The target is a DUF4325 domain-containing protein from Clostridium intestinale.

Target sequence: MKIKIGFENEDGSEEIKVFESLKLKGRALRRYLEVQDVLEDAQRVGTFNTSHFDLMMEFIVECFGNKFTTDELLDGVDIEDIYLHYKTLSKEIQDKTTKKMKNISKN

Starting minibinder: SERRRRLDRMIERAARVFFDDDEDRDLMRAAIRFLRAKVNGDDEEALRILRSVPPEYRDAFPEASFFLSFLLVYEERKERKKRQ

Here is the predicted structure of the unmutated complex.
Amino acid sequence: MKIKIGFENEDGSEEIKVFESLKLKGRALRRYLEVQDVLEDAQRVGTFNTSHFDLMMEFIVECFGNKFTTDELLDGVDIEDIYLHYKTLSKEIQDKTTKKMKNISKN
Amino acid sequence: SERRRRLDRMIERAARVFFDDDEDRDLMRAAIRFLRAKVNGDDEEALRILRSVPPEYRDAFPEASFFLSFLLVYEERKERKKRQ
């Protein structure tokens, strides 16, 4: 997955940089599934708060290898797009988990 | 009041992420009514609205509600930064 982030230059012009998400490996996948469980629980119970917001931002930054900060994300991407990027990343993780489970059961 | 108008704009912003105004005007209006019901804590009205919506669109309504919660936290954080 790729994300475009706007960075403001000193002269006030904007530079758009493109980042690509990391390939998921076992330890990173477990971390991401744990984060998804917390955020899905918040959605189901209706208790979304500042801690969940911060966790969601940190999750996105981690998926891109910490190549940008949460502040740079929030300053350089529209909030609607940040949310949609989170949903896309979450779906990619779920799809990869499902694919691994199918491969194991074939054996 | 200004607070009500701001909240209504955020409700509309949330609905626009999930529904297209031009082709789905009835769905857009249902989503706005659903989100307003959720904000007011009127779960019975929210459920009634959801049941009136074709099944293929029902999953998007809870998603829009979640995004509205996310948006409200974001906007409160912006207001706190302006005070500093």
């Amino acid at each position: 997955m790729k994300i475009k982030i706007g960075f403001e230059n000193e002269d006030g012009s904007e530079e758009i940089k493109v980042f690509e998400s990391l390939k998921l490996k076992g330890r990173a996948l477990r971390r991401y599934l744990e984060v998804q469980d917390v955020l899905e629980d918040a959605q189901r119970v209706g208790t979304f708060n500042t801690s969940h917001f911060d966790l969601m931002m940190e999750f996105i930054v981690e998926c891109f290898g910490n190549k940008f900060t949460t502040d740079e994300l929030l300053d350089g991407v529209d909030i609607e797009d940040i949310y949609l990027h989170y949903k896309t990343l979450s779906k990619e993780i779920q799809d990869k988990t499902t694919k691994k489970m199918k491969n194991i059961s074939k054996n | 009041s200004e607070r009500r108008r701001r909240l209504d704009r955020m409700i509309e912003r949330a609905a626009r992420v999930f529904f297209d105004d031009d082709e789905d005007r009835d769905l857009m209006r249902a989503a706005i009514r659903f989100l307003r019901a959720k904000v007011n804590g009127d779960d019975e009205e929210a459920l009634r609205i959801l049941r009136s919506v074709p099944p293929e669109y029902r999953d998007a309504f809870p998603e829009a509600s979640f995004f509205l919660s996310f948006l409200l936290v974001y906007e409160e954080r912006k207001e706190r930064k302006k005070r500093q």

Nothing was measured in the laboratory; all structures and changes in binding are predictions.

The first mutant carried F66->W, F67->T and F70->V, all in the binder's helix 4. F66 had packed against target Q43, F48, M56 and Y83, F67 against E80 and Y83, and F70 against F48, F53, M56, M57, I79 and Y83. Predicted affinity decreased sharply, and the binder could not be placed reliably. Reshaping three aromatic side chains at once probably spoiled the fit, though no single mutation can be blamed.

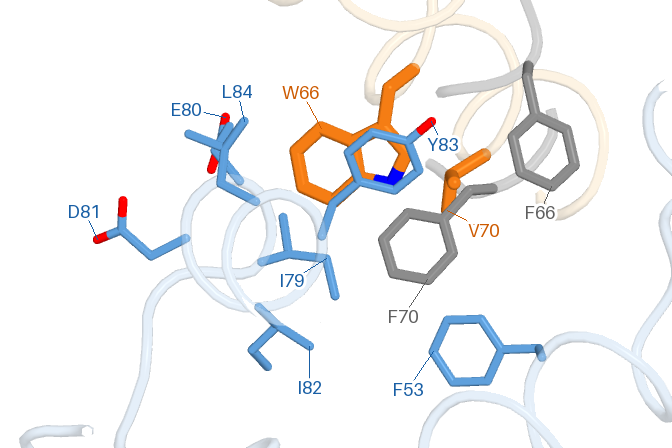
Binder F70->V and F66->W overlaid on the parent's pose near target F53, I79 and Y83, with old side chains gray, new ones orange and target residues blue. Here and below, any dashes link polar atoms that lie close in one sampled model; a bond that most other predictions lack is treated as absent in the text.

S69->D, F70->D and Y74->F came next. Binder S69 had rested on target F48, F70 among the hydrophobic residues, and Y74 on F53, L74 and I79. The result was a large decrease in predicted affinity, with no dependable pose. Burying a charged aspartate at position 70 was the likeliest cost.

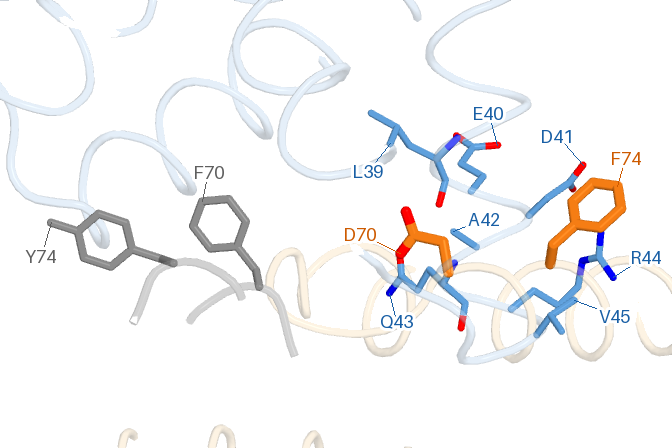
Binder F70->D and Y74->F overlaid on the parent's pose, with target L39 through V45.

P62->R and S69->Q changed a binder proline that grazed target Q43 and the serine on F48. Predicted affinity increased, and this mutant became the parent. Q69 kept F48, packed against Q43 and hydrogen-bonded to its backbone, while R62 made no lasting contact. Glutamine's longer reach plausibly helped, although replacing a helical proline may also have contributed.

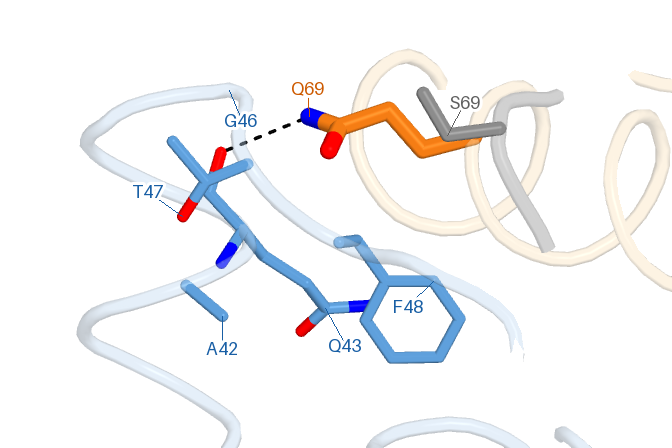
Binder S69->Q beside target Q43 and F48.

R13->Q, in helix 1, was paired with Y74->H. Binder R13 had formed a salt bridge with target E80, and Y74 had covered F53, L74 and I79. This pair decreased predicted affinity. Q13 held E80 through a neutral hydrogen bond, H74 lost target L74, and Q69 lost its backbone bond. Binder L71 gained I79, but apparently could not make up for the missing charge pair and the smaller ring.

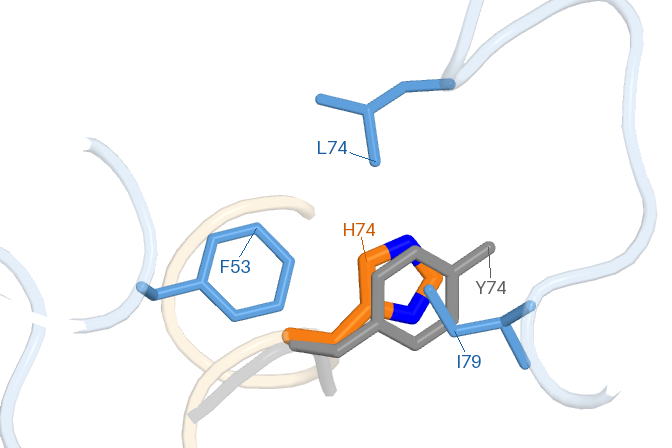
Binder Y74->H with target F53, L74 and I79.

Q69->M and Y74->H replaced the binder's glutamine on target Q43 and F48 and its tyrosine on F53, L74 and I79. Predicted affinity decreased greatly, leaving the pose uncertain. Methionine lacks glutamine's hydrogen-bond donor and histidine is more polar than tyrosine, so both sites may have suffered.

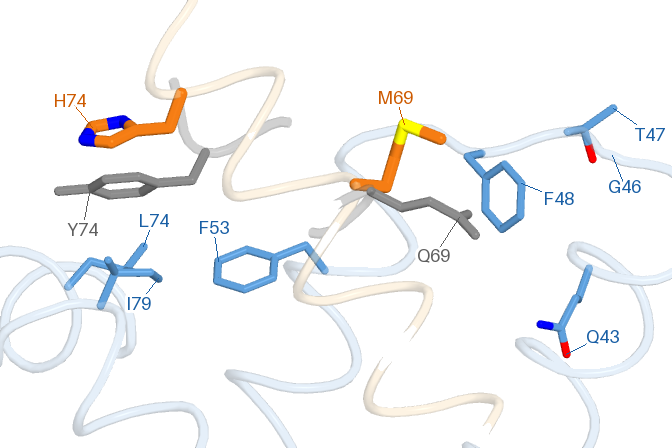
Binder Q69->M and Y74->H near target Q43, F48, F53 and I79.

Another mutant combined V17->F, Y74->H and R77->I. In the parent, V17 touched target E80, R77 lay on F53, and Y74 had its usual three partners. Predicted affinity was essentially unchanged, so the parent stayed. F17 spread across target E80, Y83 and L84, and I77 touched T50 and F53, while H74 again lost L74 and Q69 its hydrogen bond. The added packing may have offset those losses.

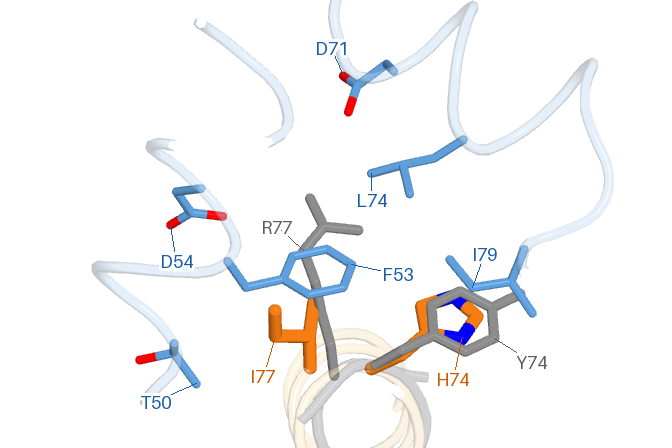
Binder Y74->H and R77->I near target T50, F53, L74 and I79.

Of the binder residues changed by I11->V, R13->Q and S65->Y, only R13 had a steady partner, target E80. A steep decrease in predicted affinity followed. Q13 hydrogen-bonded to E80, V11 stayed off the target and Y65 brushed G46. Binder F18 gained Y83 and L84, but E63 and Q69 lost their hydrogen bonds to Y83 and Q43. Weaker polar anchoring was a possible cause.

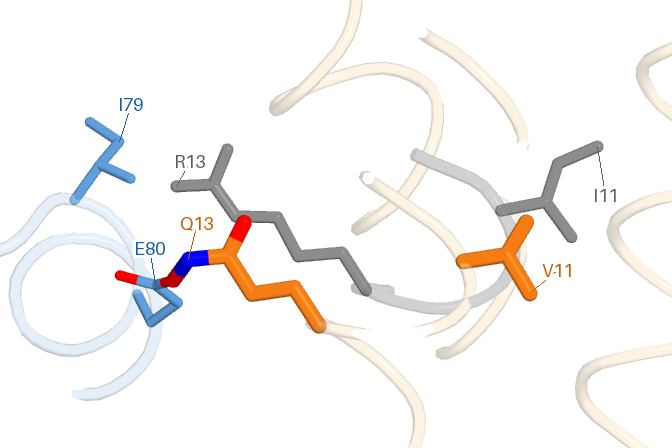
Binder R13->Q and I11->V near target I79 and E80.

R13->H, Q69->H and V73->N altered the binder's contacts with target E80, with Q43 and F48, and with F48, N49 and F53, respectively. Predicted affinity decreased heavily, and no convincing complex emerged. Histidine is mostly uncharged and so a poor partner for E80, and asparagine probably suited the two phenylalanines less than valine had.

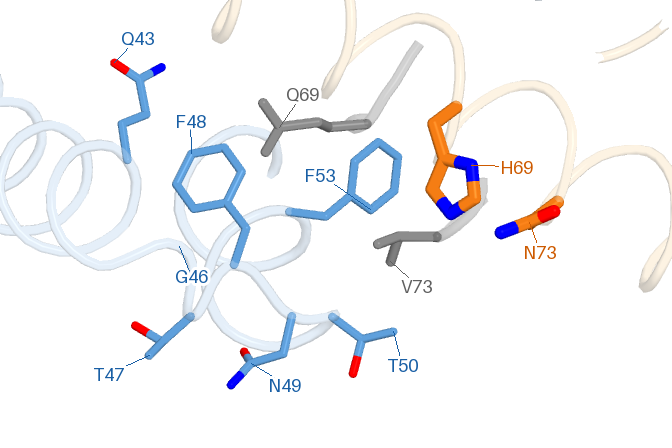
Binder Q69->H and V73->N near target Q43, F48, N49 and F53.

V17->Q, F66->Y and F70->W followed. Binder V17 had touched target E80, F66 now lay against Q43 and R44 with a backbone hydrogen bond to Q43, and F70 filled the hydrophobic center. The mutant showed a large decrease in predicted affinity and no settled pose. Two enlarged rings may have crowded the site.

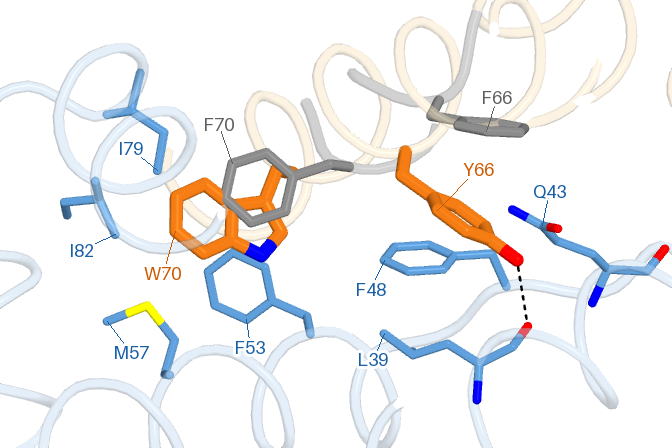
Binder F70->W and F66->Y near target Q43, F48, F53 and I79.

R13->N, Q69->S and K81->H replaced the binder's partner for target E80, its glutamine on Q43 and F48, and a lysine that skimmed D71. Predicted affinity decreased markedly. N13 and H81 held no steady contacts, S69 kept only F48, and binder V17 left E80, though L71 gained I79. The shorter side chains probably could not reach their polar partners.

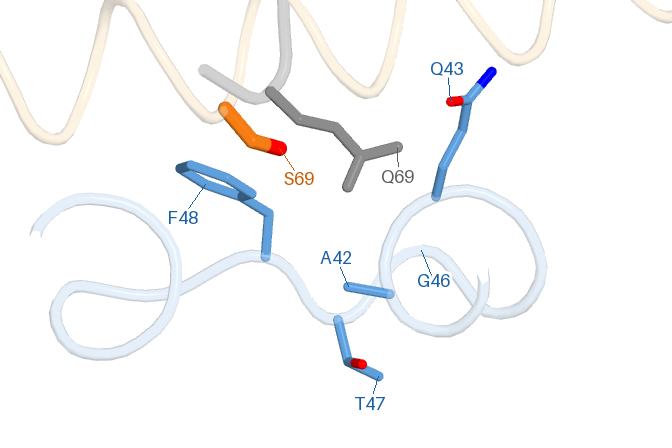
Binder Q69->S beside target Q43 and F48.

F66->Y and Q69->Y changed the two binder residues on target Q43, which also touched R44 and F48, respectively. Here predicted affinity decreased by a wide margin, without a trustworthy pose. Two tyrosines a helical turn apart may have been too bulky, or the hydroxyl at 66 may have lacked a partner.

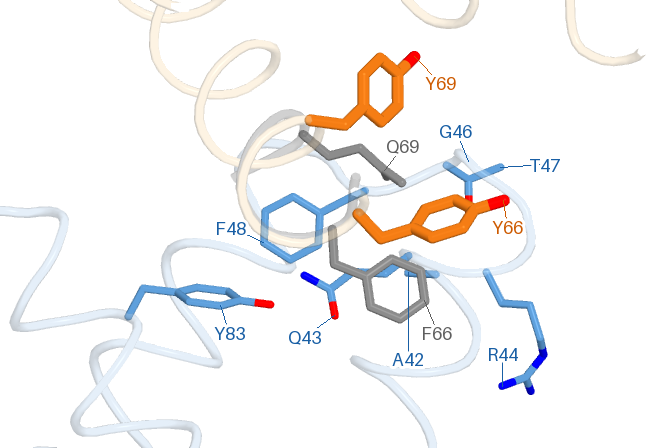
Binder F66->Y and Q69->Y overlaid on the parent's pose near target Q43, R44 and F48.

With L71->K and R77->L, the binder exchanged a leucine just reaching target I79 and the arginine on F53. Predicted affinity decreased strongly. Yet K71 packed on I79 and formed a salt bridge with E80, and L77 touched T50 and F53. Binder V17, Q69 and Y74 lost E80, F48 and L74, respectively, suggesting that the new contacts came at the expense of the overall fit.

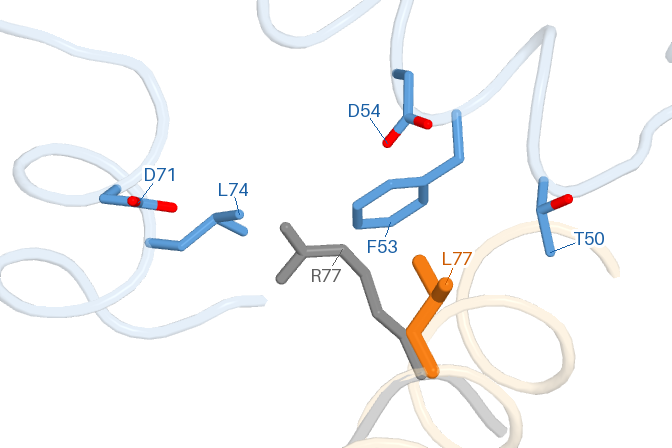
Binder R77->L near target T50, F53 and D54.

V17->A and F18->V shortened two helix 1 residues, one on target E80 and the other at the edge of Y83. The decrease in predicted affinity was large. Neither replacement kept a steady contact, which suggested that helix 1 needed bulk to reach the target.

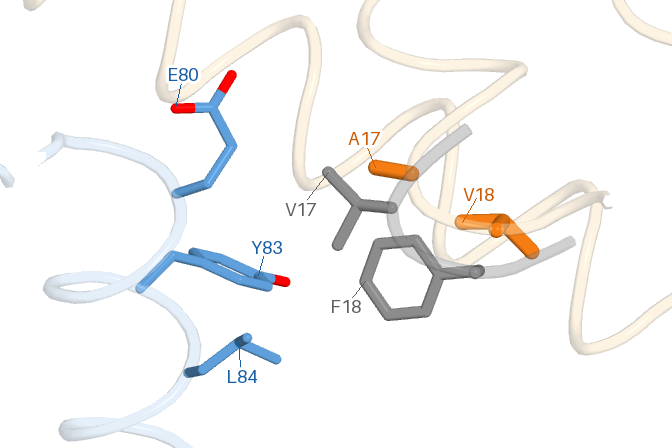
Binder V17->A and F18->V near target E80, Y83 and L84.

V17->F, S65->Y and F70->V were then combined. Binder V17 had touched target E80, S65 had no regular partner, and F70 contacted F48, F53, M56, M57, I79 and Y83. Predicted affinity increased, making this the new parent. F17 covered E80, Y83 and L84, V70 kept all the old partners except M57, and Y65 made no steady contact. Binder F67 gained I79 and K81 formed a salt bridge with D75, although Q69 lost its hydrogen bond. A larger residue at 17 and a smaller one at 70 may together have seated the helices better, but their effects were not separated.

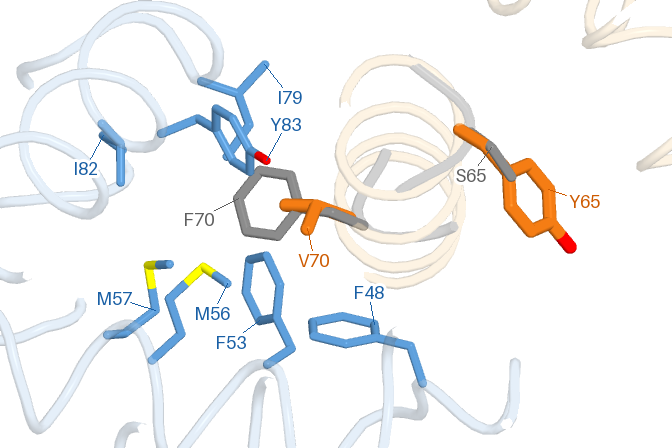
Binder F70->V and S65->Y with target F48, F53, M56, I79 and Y83.

R13->Q, F18->L and V73->A were made in this parent, where R13 paired with target E80, F18 grazed Y83, and V73 sat on F48 and F53. They decreased predicted affinity substantially. Q13 and L18 lost contact, while A73 touched F48, N49 and F53. Binder F17 lost Y83, and F67 and V70 lost I79. New contacts formed with target T50, I79 and Y86, so the binder probably shifted into a poorer fit.

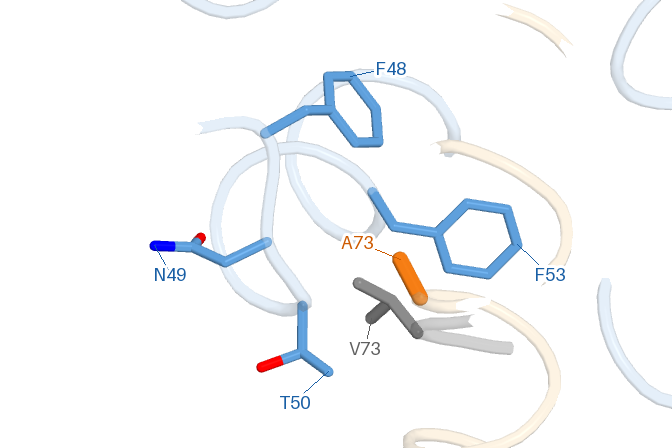
Binder V73->A near target F48, N49 and F53.

V73->A and Y74->H shrank neighboring binder residues that shared target F53, with V73 also on F48 and Y74 on L74 and I79. Predicted affinity decreased sharply, and the placement became unreliable. Too little nonpolar surface may have remained to cover F53.

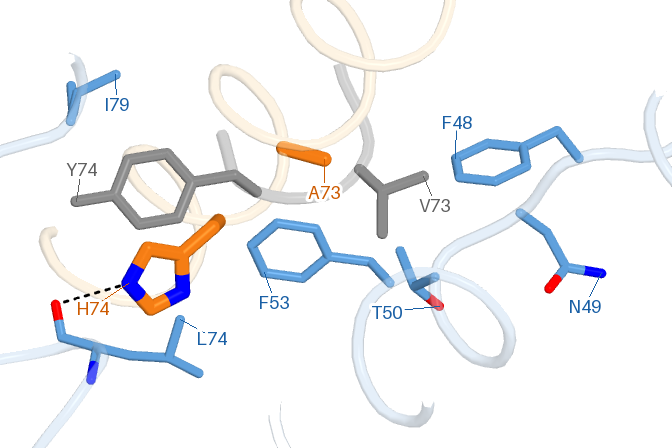
Binder Y74->H and V73->A near target F48, F53, L74 and I79.

Y74->H and R77->I replaced that same tyrosine and an arginine that, in this parent, lay on target F53 and formed a salt bridge with D54. There was a large decrease in predicted affinity, with no credible pose. The pair had been tolerated alongside F17 when the binder still had S65 and F70. With the smaller V70, it may have depended more on Y74 and the salt bridge.

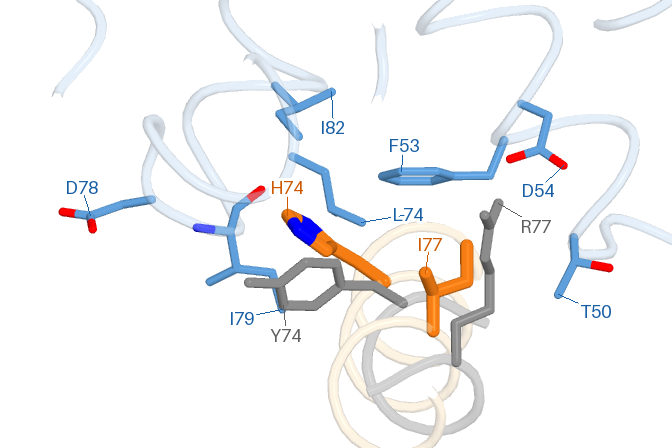
Binder Y74->H and R77->I near target F53, D54, L74 and I79.

Q69->M, L71->I and V73->N changed binder residues that touched target F48, grazed I79, and packed on F48 and F53, respectively. Predicted affinity again decreased greatly, and the pose was unresolved. A polar asparagine between aromatic rings was a plausible cause, though M69 had also appeared in another mutant with no reliable pose.

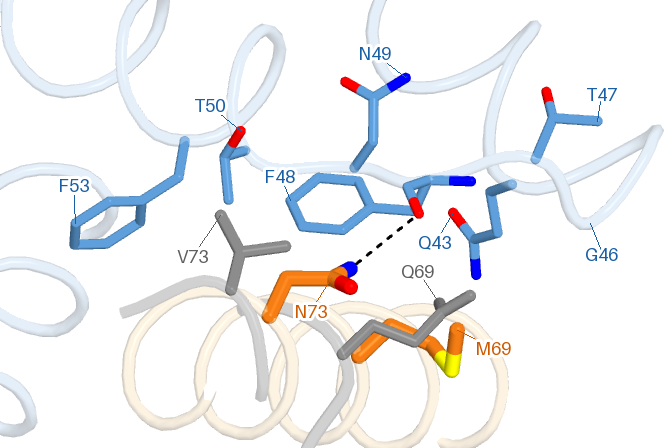
Binder V73->N and Q69->M near target F48, N49 and F53.

The best design carried V17->F, P62->R, S65->Y, S69->Q and F70->V. Its predicted affinity was far higher than the starting design's, and its interface was modelled with confidence.

Final sequence: SERRRRLDRMIERAARFFFDDDEDRDLMRAAIRFLRAKVNGDDEEALRILRSVPPEYRDAFREAYFFLQVLLVYEERKERKKRQ

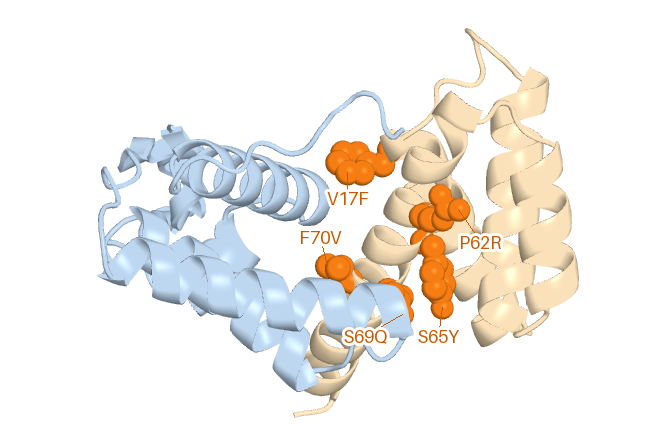
The final complex, with the target pale blue, the binder pale orange and side chains that differ from the start as orange spheres.

The predictions favor a nonpolar face on binder helix 4 covering target F48, F53, M56, I79 and Y83. That face uses phenylalanines at 66 and 67, valine at 73 and tyrosine at 74, with valine or phenylalanine at 70. Glutamine at 69 suits target F48, even without a lasting hydrogen bond to Q43. On helix 1, phenylalanine at 17 extends the packing to target Y83 and L84. Around this center, the favored charge pairs join binder R13, E63, R77 and K81 to target E80, K87, D54 and D75, respectively.

The changes to avoid are replacing binder R13, shrinking 17 and 18, enlarging 66, putting charge or tryptophan at 70, and making 73 or 74 smaller or more polar. Every mutation was made in combination with others, so these preferences remain inferences, and a substitution tolerated in one parent may lower predicted affinity in another.